# Interface mutations in an antibody Fv against a copper ion binding protein

The target is a copper ion binding protein from Clostridiaceae.

Target sequence: MKKMIVIEGMSCNHCTGRVERALSELDGVVVESVSVDKKNAVIKLEKEIDESVIRQTVDDAGYDVMEIREI

Starting Fv, numbered sequentially along each chain: VH: QVQLVQSGAEVKKPGASVKVSCKASGYDFTTKEINWMRQAPGQGLEWMGWILPRSGDTTYADKFQGRVTFTLDTSISTAYMELSRLRSDDTAVYYCARPNHPPNTLYSPISIWGQGTLVTVSS VL: DVVMTQSPLSLPVTLGQPASISCRSSQSLVKHNGNTKLHWYLQKPGQSPQLLIYLVSNRASGVPDRFSGSGSGTDFTLKISRVEAEDVGVYYCMQSLGFTETFGQGTKLEIK

Backbone model:
Amino acid sequence: MKKMIVIEGMSCNHCTGRVERALSELDGVVVESVSVDKKNAVIKLEKEIDESVIRQTVDDAGYDVMEIREI
Amino acid sequence: QVQLVQSGAEVKKPGASVKVSCKASGYDFTTKEINWMRQAPGQGLEWMGWILPRSGDTTYADKFQGRVTFTLDTSISTAYMELSRLRSDDTAVYYCARPNHPPNTLYSPISIWGQGTLVTVSS
Amino acid sequence: DVVMTQSPLSLPVTLGQPASISCRSSQSLVKHNGNTKLHWYLQKPGQSPQLLIYLVSNRASGVPDRFSGSGSGTDFTLKISRVEAEDVGVYYCMQSLGFTETFGQGTKLEIK
Repeated sequence: MKKMIVIEGMSCNHCTGRVERALSELDGVVVESVSVDKKNAVIKLEKEIDESVIRQTVDDAGYDVMEIREI
Repeated sequence: QVQLVQSGAEVKKPGASVKVSCKASGYDFTTKEINWMRQAPGQGLEWMGWILPRSGDTTYADKFQGRVTFTLDTSISTAYMELSRLRSDDTAVYYCARPNHPPNTLYSPISIWGQGTLVTVSS
Repeated sequence: DVVMTQSPLSLPVTLGQPASISCRSSQSLVKHNGNTKLHWYLQKPGQSPQLLIYLVSNRASGVPDRFSGSGSGTDFTLKISRVEAEDVGVYYCMQSLGFTETFGQGTKLEIK
């Protein structure tokens, strides 16, 4: 299952690495892309994960989650 | 089955460079970060930085900024650490490591380590 | 950088007795999601480090239940309820709060 995470606040080169690392620390999450231009991250889920954990992980990295949707 | 296998021991003179390899197997190399650590003889562990194989993004510890470079060859699932302008106090065992999940957890602590590569810097 | 301070640095223990190792961070290791980014590693003689405890108190796979971790904020403790001969080695705490990581100095556990 893939999800798109719509993220506000990613404005610099370091932002994508911070988000990618934070998400990759979650069990069952494979980061496929993080894009400043598209303002999103795309992840593949290998196990069921509560969306609140994903939101908190991105928030802890310093960015705002606007939406999480299945794709 | 997940493994990190490092290149063999090296002896270098001060001022030279060294490049240590870390070959990954048993998983999709692009899915997990690679961390580099070192340990001088009789001393503690020291984190050097990480590289993200998917994006190539790196973070280096301040102490090594300007002297260390992490690179990749994704076609052979291998990460590299190159340390330049070697000094005698760079003599250490160098480790690569990656996160791995314990069952039924949401977080992936660093838990898979390479076997270590001894680099000796002597005049 | 977050500084990690361990005590004691040398810990001789009699077999079967308890042992306790303290780790203190220069700043709180708590993330907004409630996770505290503090981990413990054991390096046995001649081996690579191995994960013992992650996120303060969770035992890694295969780690005996005589190992336990506790603590909050900036002060953390690793306990061994009954030391076995196989527990000899150097114990490190490690923080992973931000984008950098820091090990404590290490605590060398020896059997008397």

All structures and outcomes described here are computed, not measured by experiment.

## The heavy-chain loops and light CDR1

The first mutant combines heavy H101P with light H32R. Heavy H101 rests against target L26 and D27 and hydrogen-bonds to the latter, while the backbone of light H32 bonds to target D60. Predicted affinity is essentially unchanged, and the starting sequence remains the working design. The proline touches target D27 without hydrogen bonds, and the arginine forms a salt bridge with target D59. The mutations may offset each other, or each may matter little.

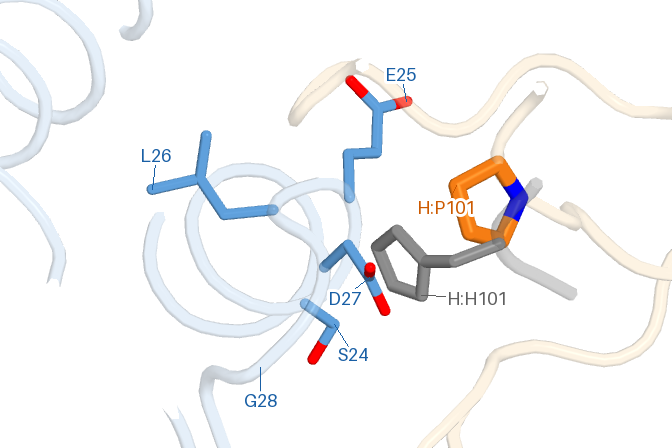
Heavy H101P beside target S24 to G28, with the old side chain gray, the new one orange and the target residues blue. Dashes in these pictures mark polar contacts in a single prediction; only those that persist from model to model count as bonds in the text.

Heavy W50D/L52Q/S108N alters a tryptophan lying against target R21, a leucine covering target G17, E20 and R21, and a serine paired backbone to backbone with target E25. The mutant ranks worse. It cannot be placed reliably on the target, so the loss of nonpolar cover around target R21 is only one possible cause.

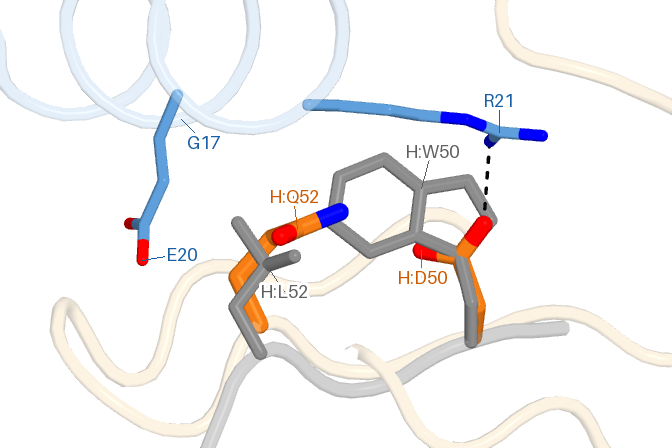
Heavy W50D/L52Q with target G17, E20 and R21.

Heavy H101P/S108T is next combined with light N33Y. The original heavy residues contact target E25, L26 and D27, and light N33 touches target Q56 and hydrogen-bonds to target D60. Predicted affinity decreases. The modelled complex is uncertain, and this mutant alone cannot show which mutation is responsible.

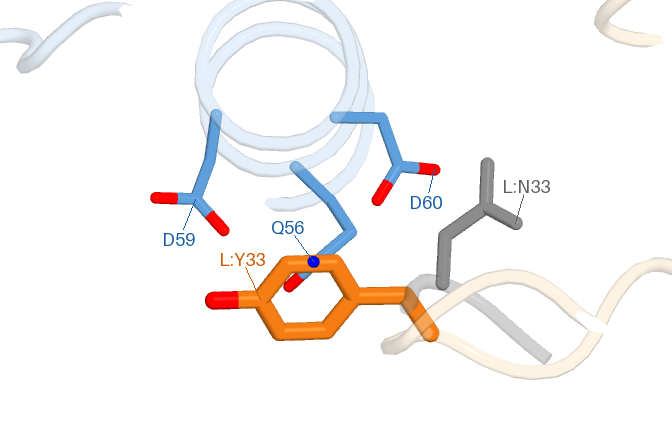
Light N33Y, superimposed on the earlier design's pose, near target Q56, D59 and D60.

Heavy E33D/L106I makes two conservative substitutions. Heavy E33 forms a salt bridge with target R21 but lies near the like charge of target E25; heavy L106 touches target V53 and pairs with the backbone of target D27. This mutant ranks better and becomes the working design. Those interactions persist, while heavy N35 gains a hydrogen bond to target R21 and heavy S108 gains one to the backbone of target E25. The new side chains may let their neighbours settle more favorably, although neither can be credited separately.

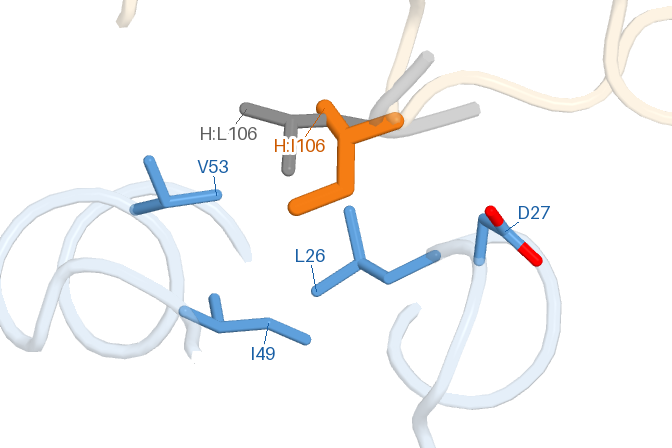
Heavy L106I among target L26, D27, I49 and V53.

## The target helix around R21 and the adjoining loop

Heavy T31Y/R54S is tested together with light F99E. In the working design, heavy T31 touches target V30, heavy R54 forms a salt bridge with target E20 and bonds to the backbone of target E32, and light F99 lies against target R18. Predicted affinity falls sharply, and no dependable binding geometry emerges. A glutamate could in principle pair with target R18, but any such attraction appears insufficient to offset what this combination removes.

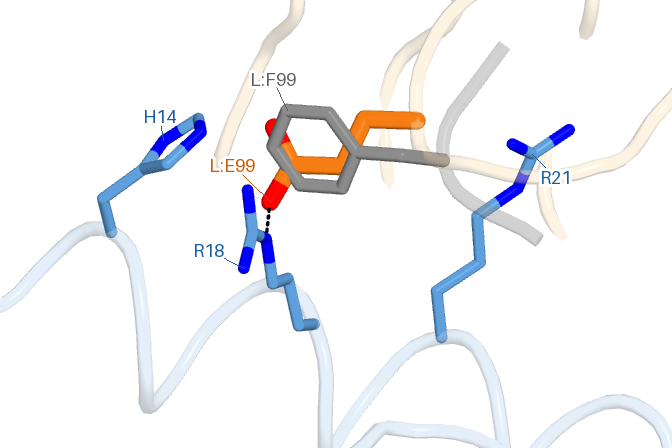
Light F99E with target H14, R18 and R21.

Heavy H101P is then made alone, replacing the histidine that touches and hydrogen-bonds to target D27. The ranking is about the same, and the mutation is not retained at this stage. Proline still rests on target D27, which suggests that the histidine's hydrogen bond contributes little net stability.

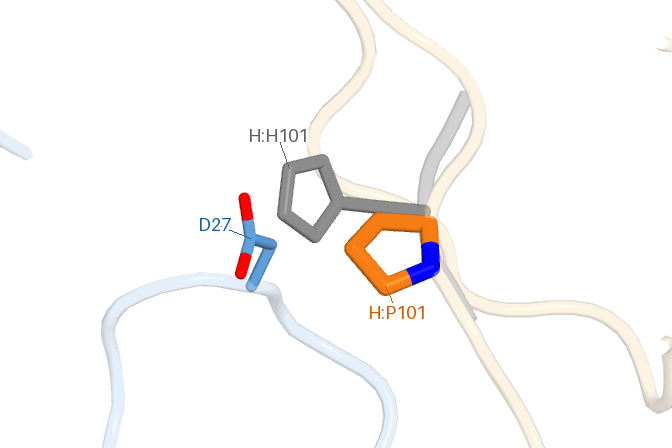
Heavy H101P next to target D27.

Heavy W50Q with light F99Q replaces the aromatic rings that lie against target R21 and R18, respectively. The mutant ranks far worse, and its position on the target is unresolved. Aromatic rings offer arginine a broad surface and the possibility of cation–π attraction, which glutamine cannot reproduce. At least one of these rings is therefore likely to be important.

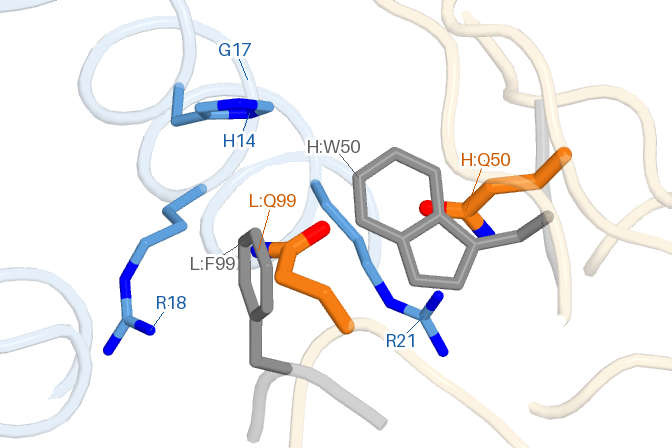
Heavy W50Q and light F99Q with target H14, G17, R18 and R21.

Heavy S108V changes only the serine that hydrogen-bonds to the backbone of target E25 through both its main chain and its hydroxyl. A large decrease in predicted affinity follows. There is no trustworthy structure to inspect, but valine lacks the hydroxyl and branches close to the backbone, so it may fit poorly where the two chains approach closely.

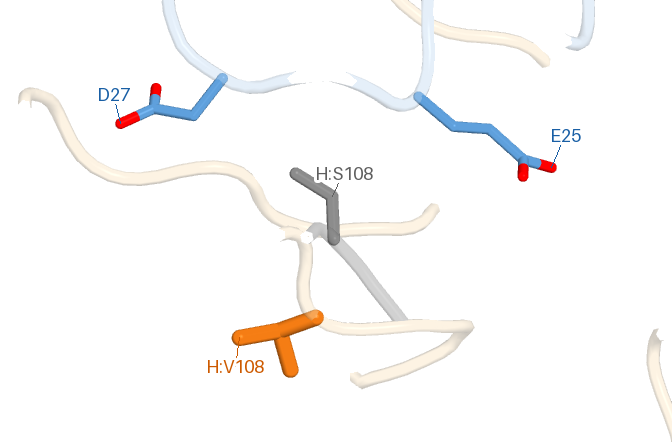
Heavy S108V, superimposed on the earlier design's pose, beside target E25 and D27.

Heavy D33W puts a large aromatic residue in place of the aspartate that pairs with target R21 and sits near target E25. The mutant ranks about level with the working design, which keeps its aspartate. Tryptophan spreads over target R21, S24 and E25, while the salt bridge and the hydrogen bond from heavy N35 disappear. Added packing and relief of charge repulsion plausibly compensate for these losses.

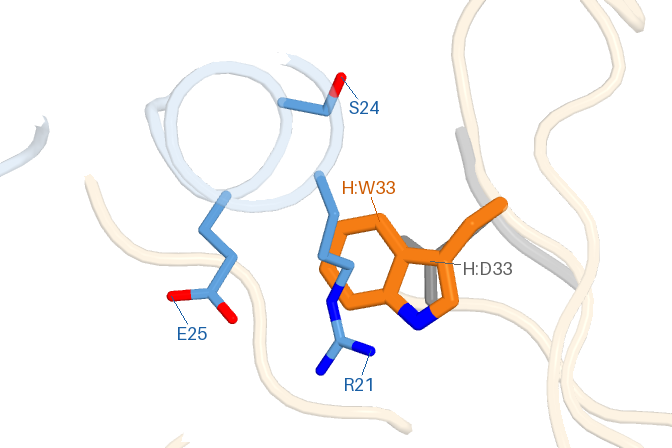
Heavy D33W with target R21, S24 and E25.

## Heavy CDR3 and the target helix around D60

Heavy H101P is now paired with light N33Y. Heavy H101 bonds to target D27, while light N33 touches target Q56 and bonds through its backbone to target D60. Predicted affinity increases, and both mutations are carried forward. Proline and tyrosine keep contact with target D27 and Q56, respectively, but the backbone bonds from light positions 32 and 33 to target D60 are lost. Heavy D33, W50 and S108 gain packing against target R21, G17 and E25.

Since heavy H101P alone is neutral, the tyrosine probably drives the gain, perhaps by shifting how the Fv sits. The result also casts suspicion on heavy S108T in the earlier mutant containing this pair, although the backgrounds differ.

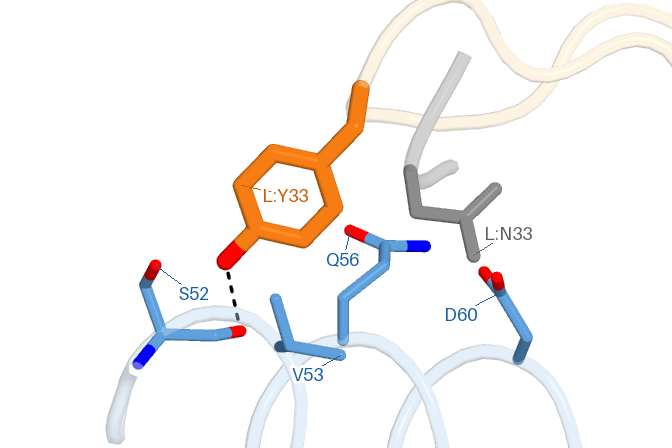
Light N33Y with target S52, V53, Q56 and D60.

Heavy Y107R/S108N changes adjacent residues, a tyrosine resting on target L26 and the serine bonded to target E25. It ranks far worse. Both new residues only graze the target, and heavy I106 loses its backbone bond to target D27 and its contact with target I49. This stretch of heavy CDR3 seems to disengage, and new contacts elsewhere, including a bond from light N35 to target Q56, evidently do not compensate.

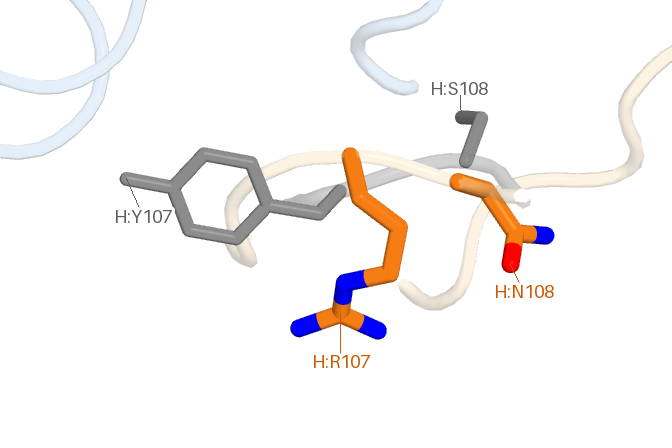
Heavy Y107R/S108N, with the earlier binder superimposed on the new pose and no target residue drawn.

Light Y33E exchanges the tyrosine lying against target Q56 for an acidic residue. The mutant ranks better and is adopted as the working design. The glutamate has no persistent contact with the target, although neighbouring light H32 gains a hydrogen bond to target D60. The contacts do not readily explain why an added negative charge helps near this acidic helix, and the effect may be indirect.

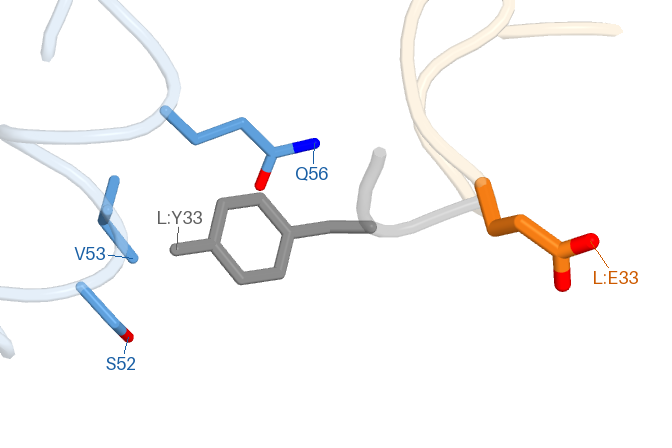
Light Y33E near target S52, V53 and Q56.

Light H32R/N35P/G98S replaces a histidine that touches target Q56 and bonds to target D60, an asparagine that only brushes those residues, and a glycine in marginal contact with target R21. Predicted affinity rises, and all three mutations enter the working design. The arginine forms a salt bridge with target D59 and light E33 now meets target Q56, while the proline and serine remain peripheral. Charge pairing or a change in loop shape could contribute, but their effects are not separated here.

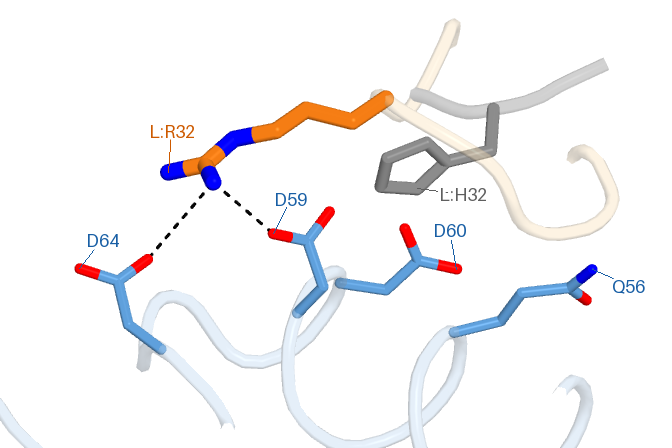
Light H32R with target Q56, D59, D60 and D64.

Heavy S108N is next examined alone, at the serine that packs against target E25 and bonds to its backbone. Predicted affinity drops steeply. Asparagine preserves these interactions and also reaches target D27, but heavy D33 loses packing against target R21, as does heavy I106 against target I49. The local contacts do not account for so large an effect; the bigger side chain may disturb the surrounding fit.

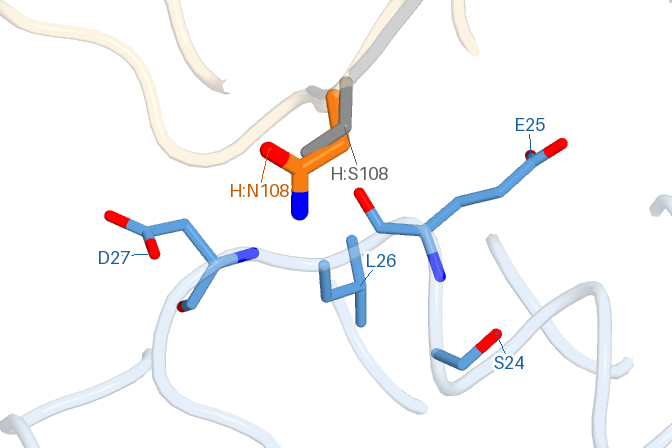
Heavy S108N beside target S24, E25, L26 and D27.

Light R32S removes the arginine that pairs with target D59. There is no appreciable change in rank, and the working design keeps the arginine. Serine makes only glancing contact with target Q56 and D60, and light E33 no longer rests on target Q56. The salt bridge thus appears dispensable, which cautions against crediting it with the gain from light H32R/N35P/G98S.

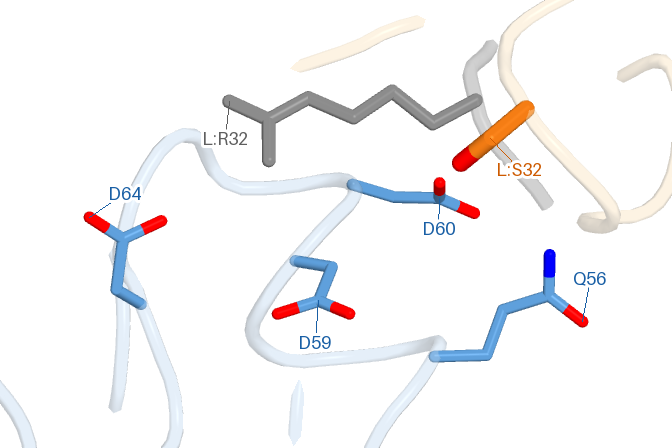
Light R32S with target Q56, D59, D60 and D64.

## Heavy CDR2 and the surface around target E20

Heavy W50D/S55N/S108A replaces the tryptophan covering target G17 and R21, the serine bonded to target E20 and the serine bonded to target E25. The mutant ranks far worse and yields no reliable model of the complex. Losing either the aromatic surface or a serine hydroxyl could be responsible, so the effect of alanine itself remains unknown.

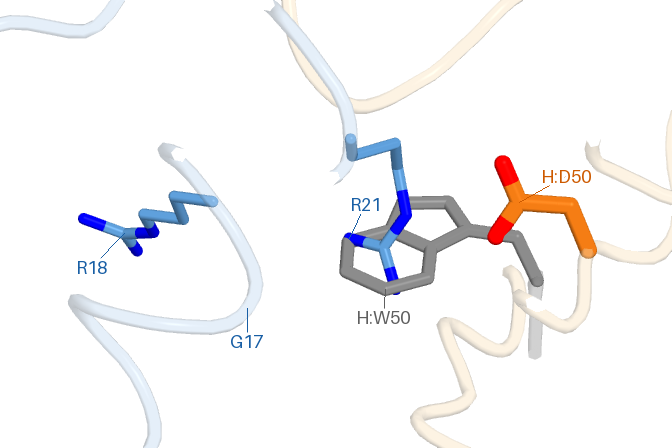
Heavy W50D with target G17, R18 and R21.

Heavy R54N shortens and neutralizes the residue that lies across target E20 and E32, forming a salt bridge with the former and bonding to the backbone of the latter. Predicted affinity decreases. Asparagine hydrogen-bonds to target E20 and the backbone of target V31, and heavy T31 gains contact with target V30. These interactions apparently cannot replace the reach and positive charge of arginine on an acidic patch.

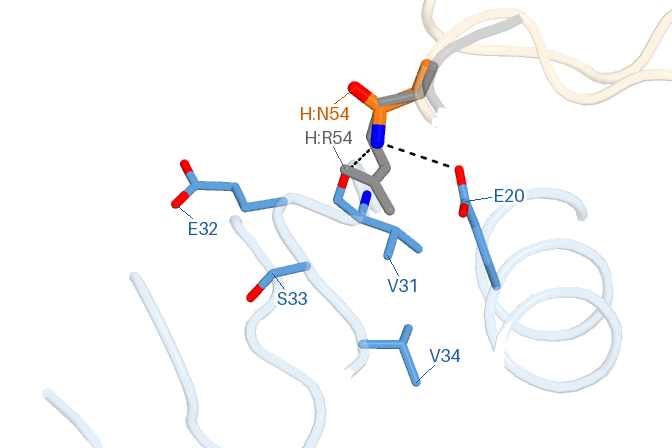
Heavy R54N with target E20 and V31 to V34.

Heavy L52I is combined with light R32Y/F99D. The leucine covers target G17, E20 and R21, the arginine pairs with target D59, and the phenylalanine lies against target R18. The result is a large loss of predicted affinity, with no well-defined binding mode. Every mutant that replaces light F99 ranks far worse, which makes the lost ring a plausible cause, although that position is never changed alone.

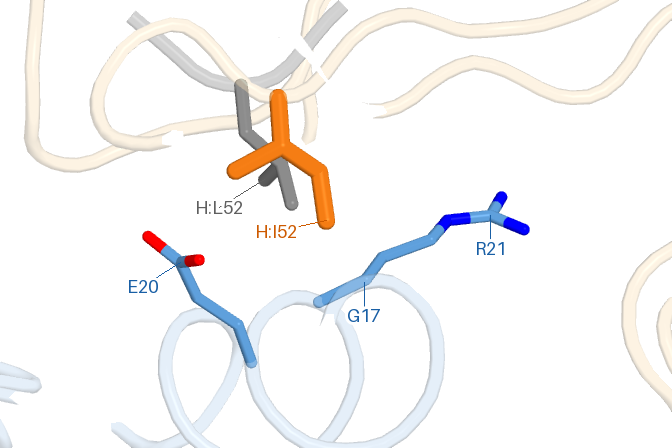
Heavy L52I with target G17, E20 and R21.

## The interface as a whole

The best design of the series carries heavy E33D/H101P/L106I and light H32R/N33E/N35P/G98S. It ranks far better than the starting Fv, and its interface is predicted with confidence.

Final sequence: VH: QVQLVQSGAEVKKPGASVKVSCKASGYDFTTKDINWMRQAPGQGLEWMGWILPRSGDTTYADKFQGRVTFTLDTSISTAYMELSRLRSDDTAVYYCARPNPPPNTIYSPISIWGQGTLVTVSS VL: DVVMTQSPLSLPVTLGQPASISCRSSQSLVKREGPTKLHWYLQKPGQSPQLLIYLVSNRASGVPDRFSGSGSGTDFTLKISRVEAEDVGVYYCMQSLSFTETFGQGTKLEIK

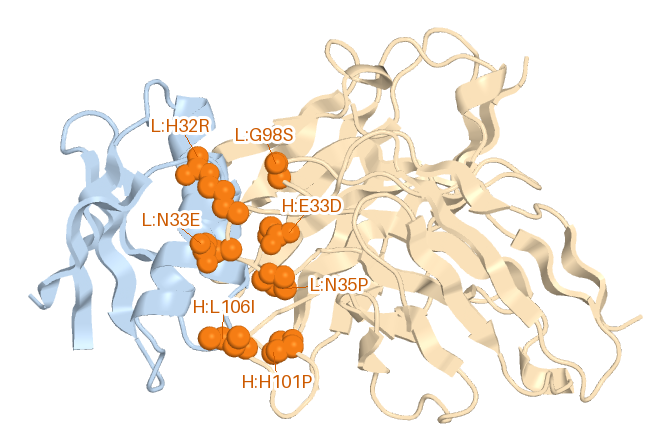
The final complex, with the target pale blue, the binder pale orange and the side chains that differ from the start shown as orange spheres.

The predictions favor a binder that covers the target helix from G17 to E25 and pairs heavy CDR3 with the backbone of target E25 and D27. The clearest preference is for a small hydroxyl side chain at heavy S108, where valine and asparagine are each strongly unfavorable. Beside it, heavy I106 and Y107 supply nonpolar contact around target L26 and I49. A long, positively charged residue at heavy position 54 suits target E20 and E32.

Aromatic residues appear preferable at heavy W50 and light F99, against target R21 and R18, with nonpolar heavy L52 alongside, although this evidence comes only from combined mutations. Heavy D33 and light E101 form salt bridges with target R21, but tryptophan serves about equally well at heavy position 33. Heavy position 101 accepts histidine or proline, and light position 32 accepts arginine or serine. Glutamate is favored at light position 33, for reasons the contacts leave unclear.

The predictions argue against enlarging heavy S108, shortening and neutralizing heavy R54, or trading the aromatic rings for polar or acidic residues, even where a nearby target arginine seems to invite a negative charge.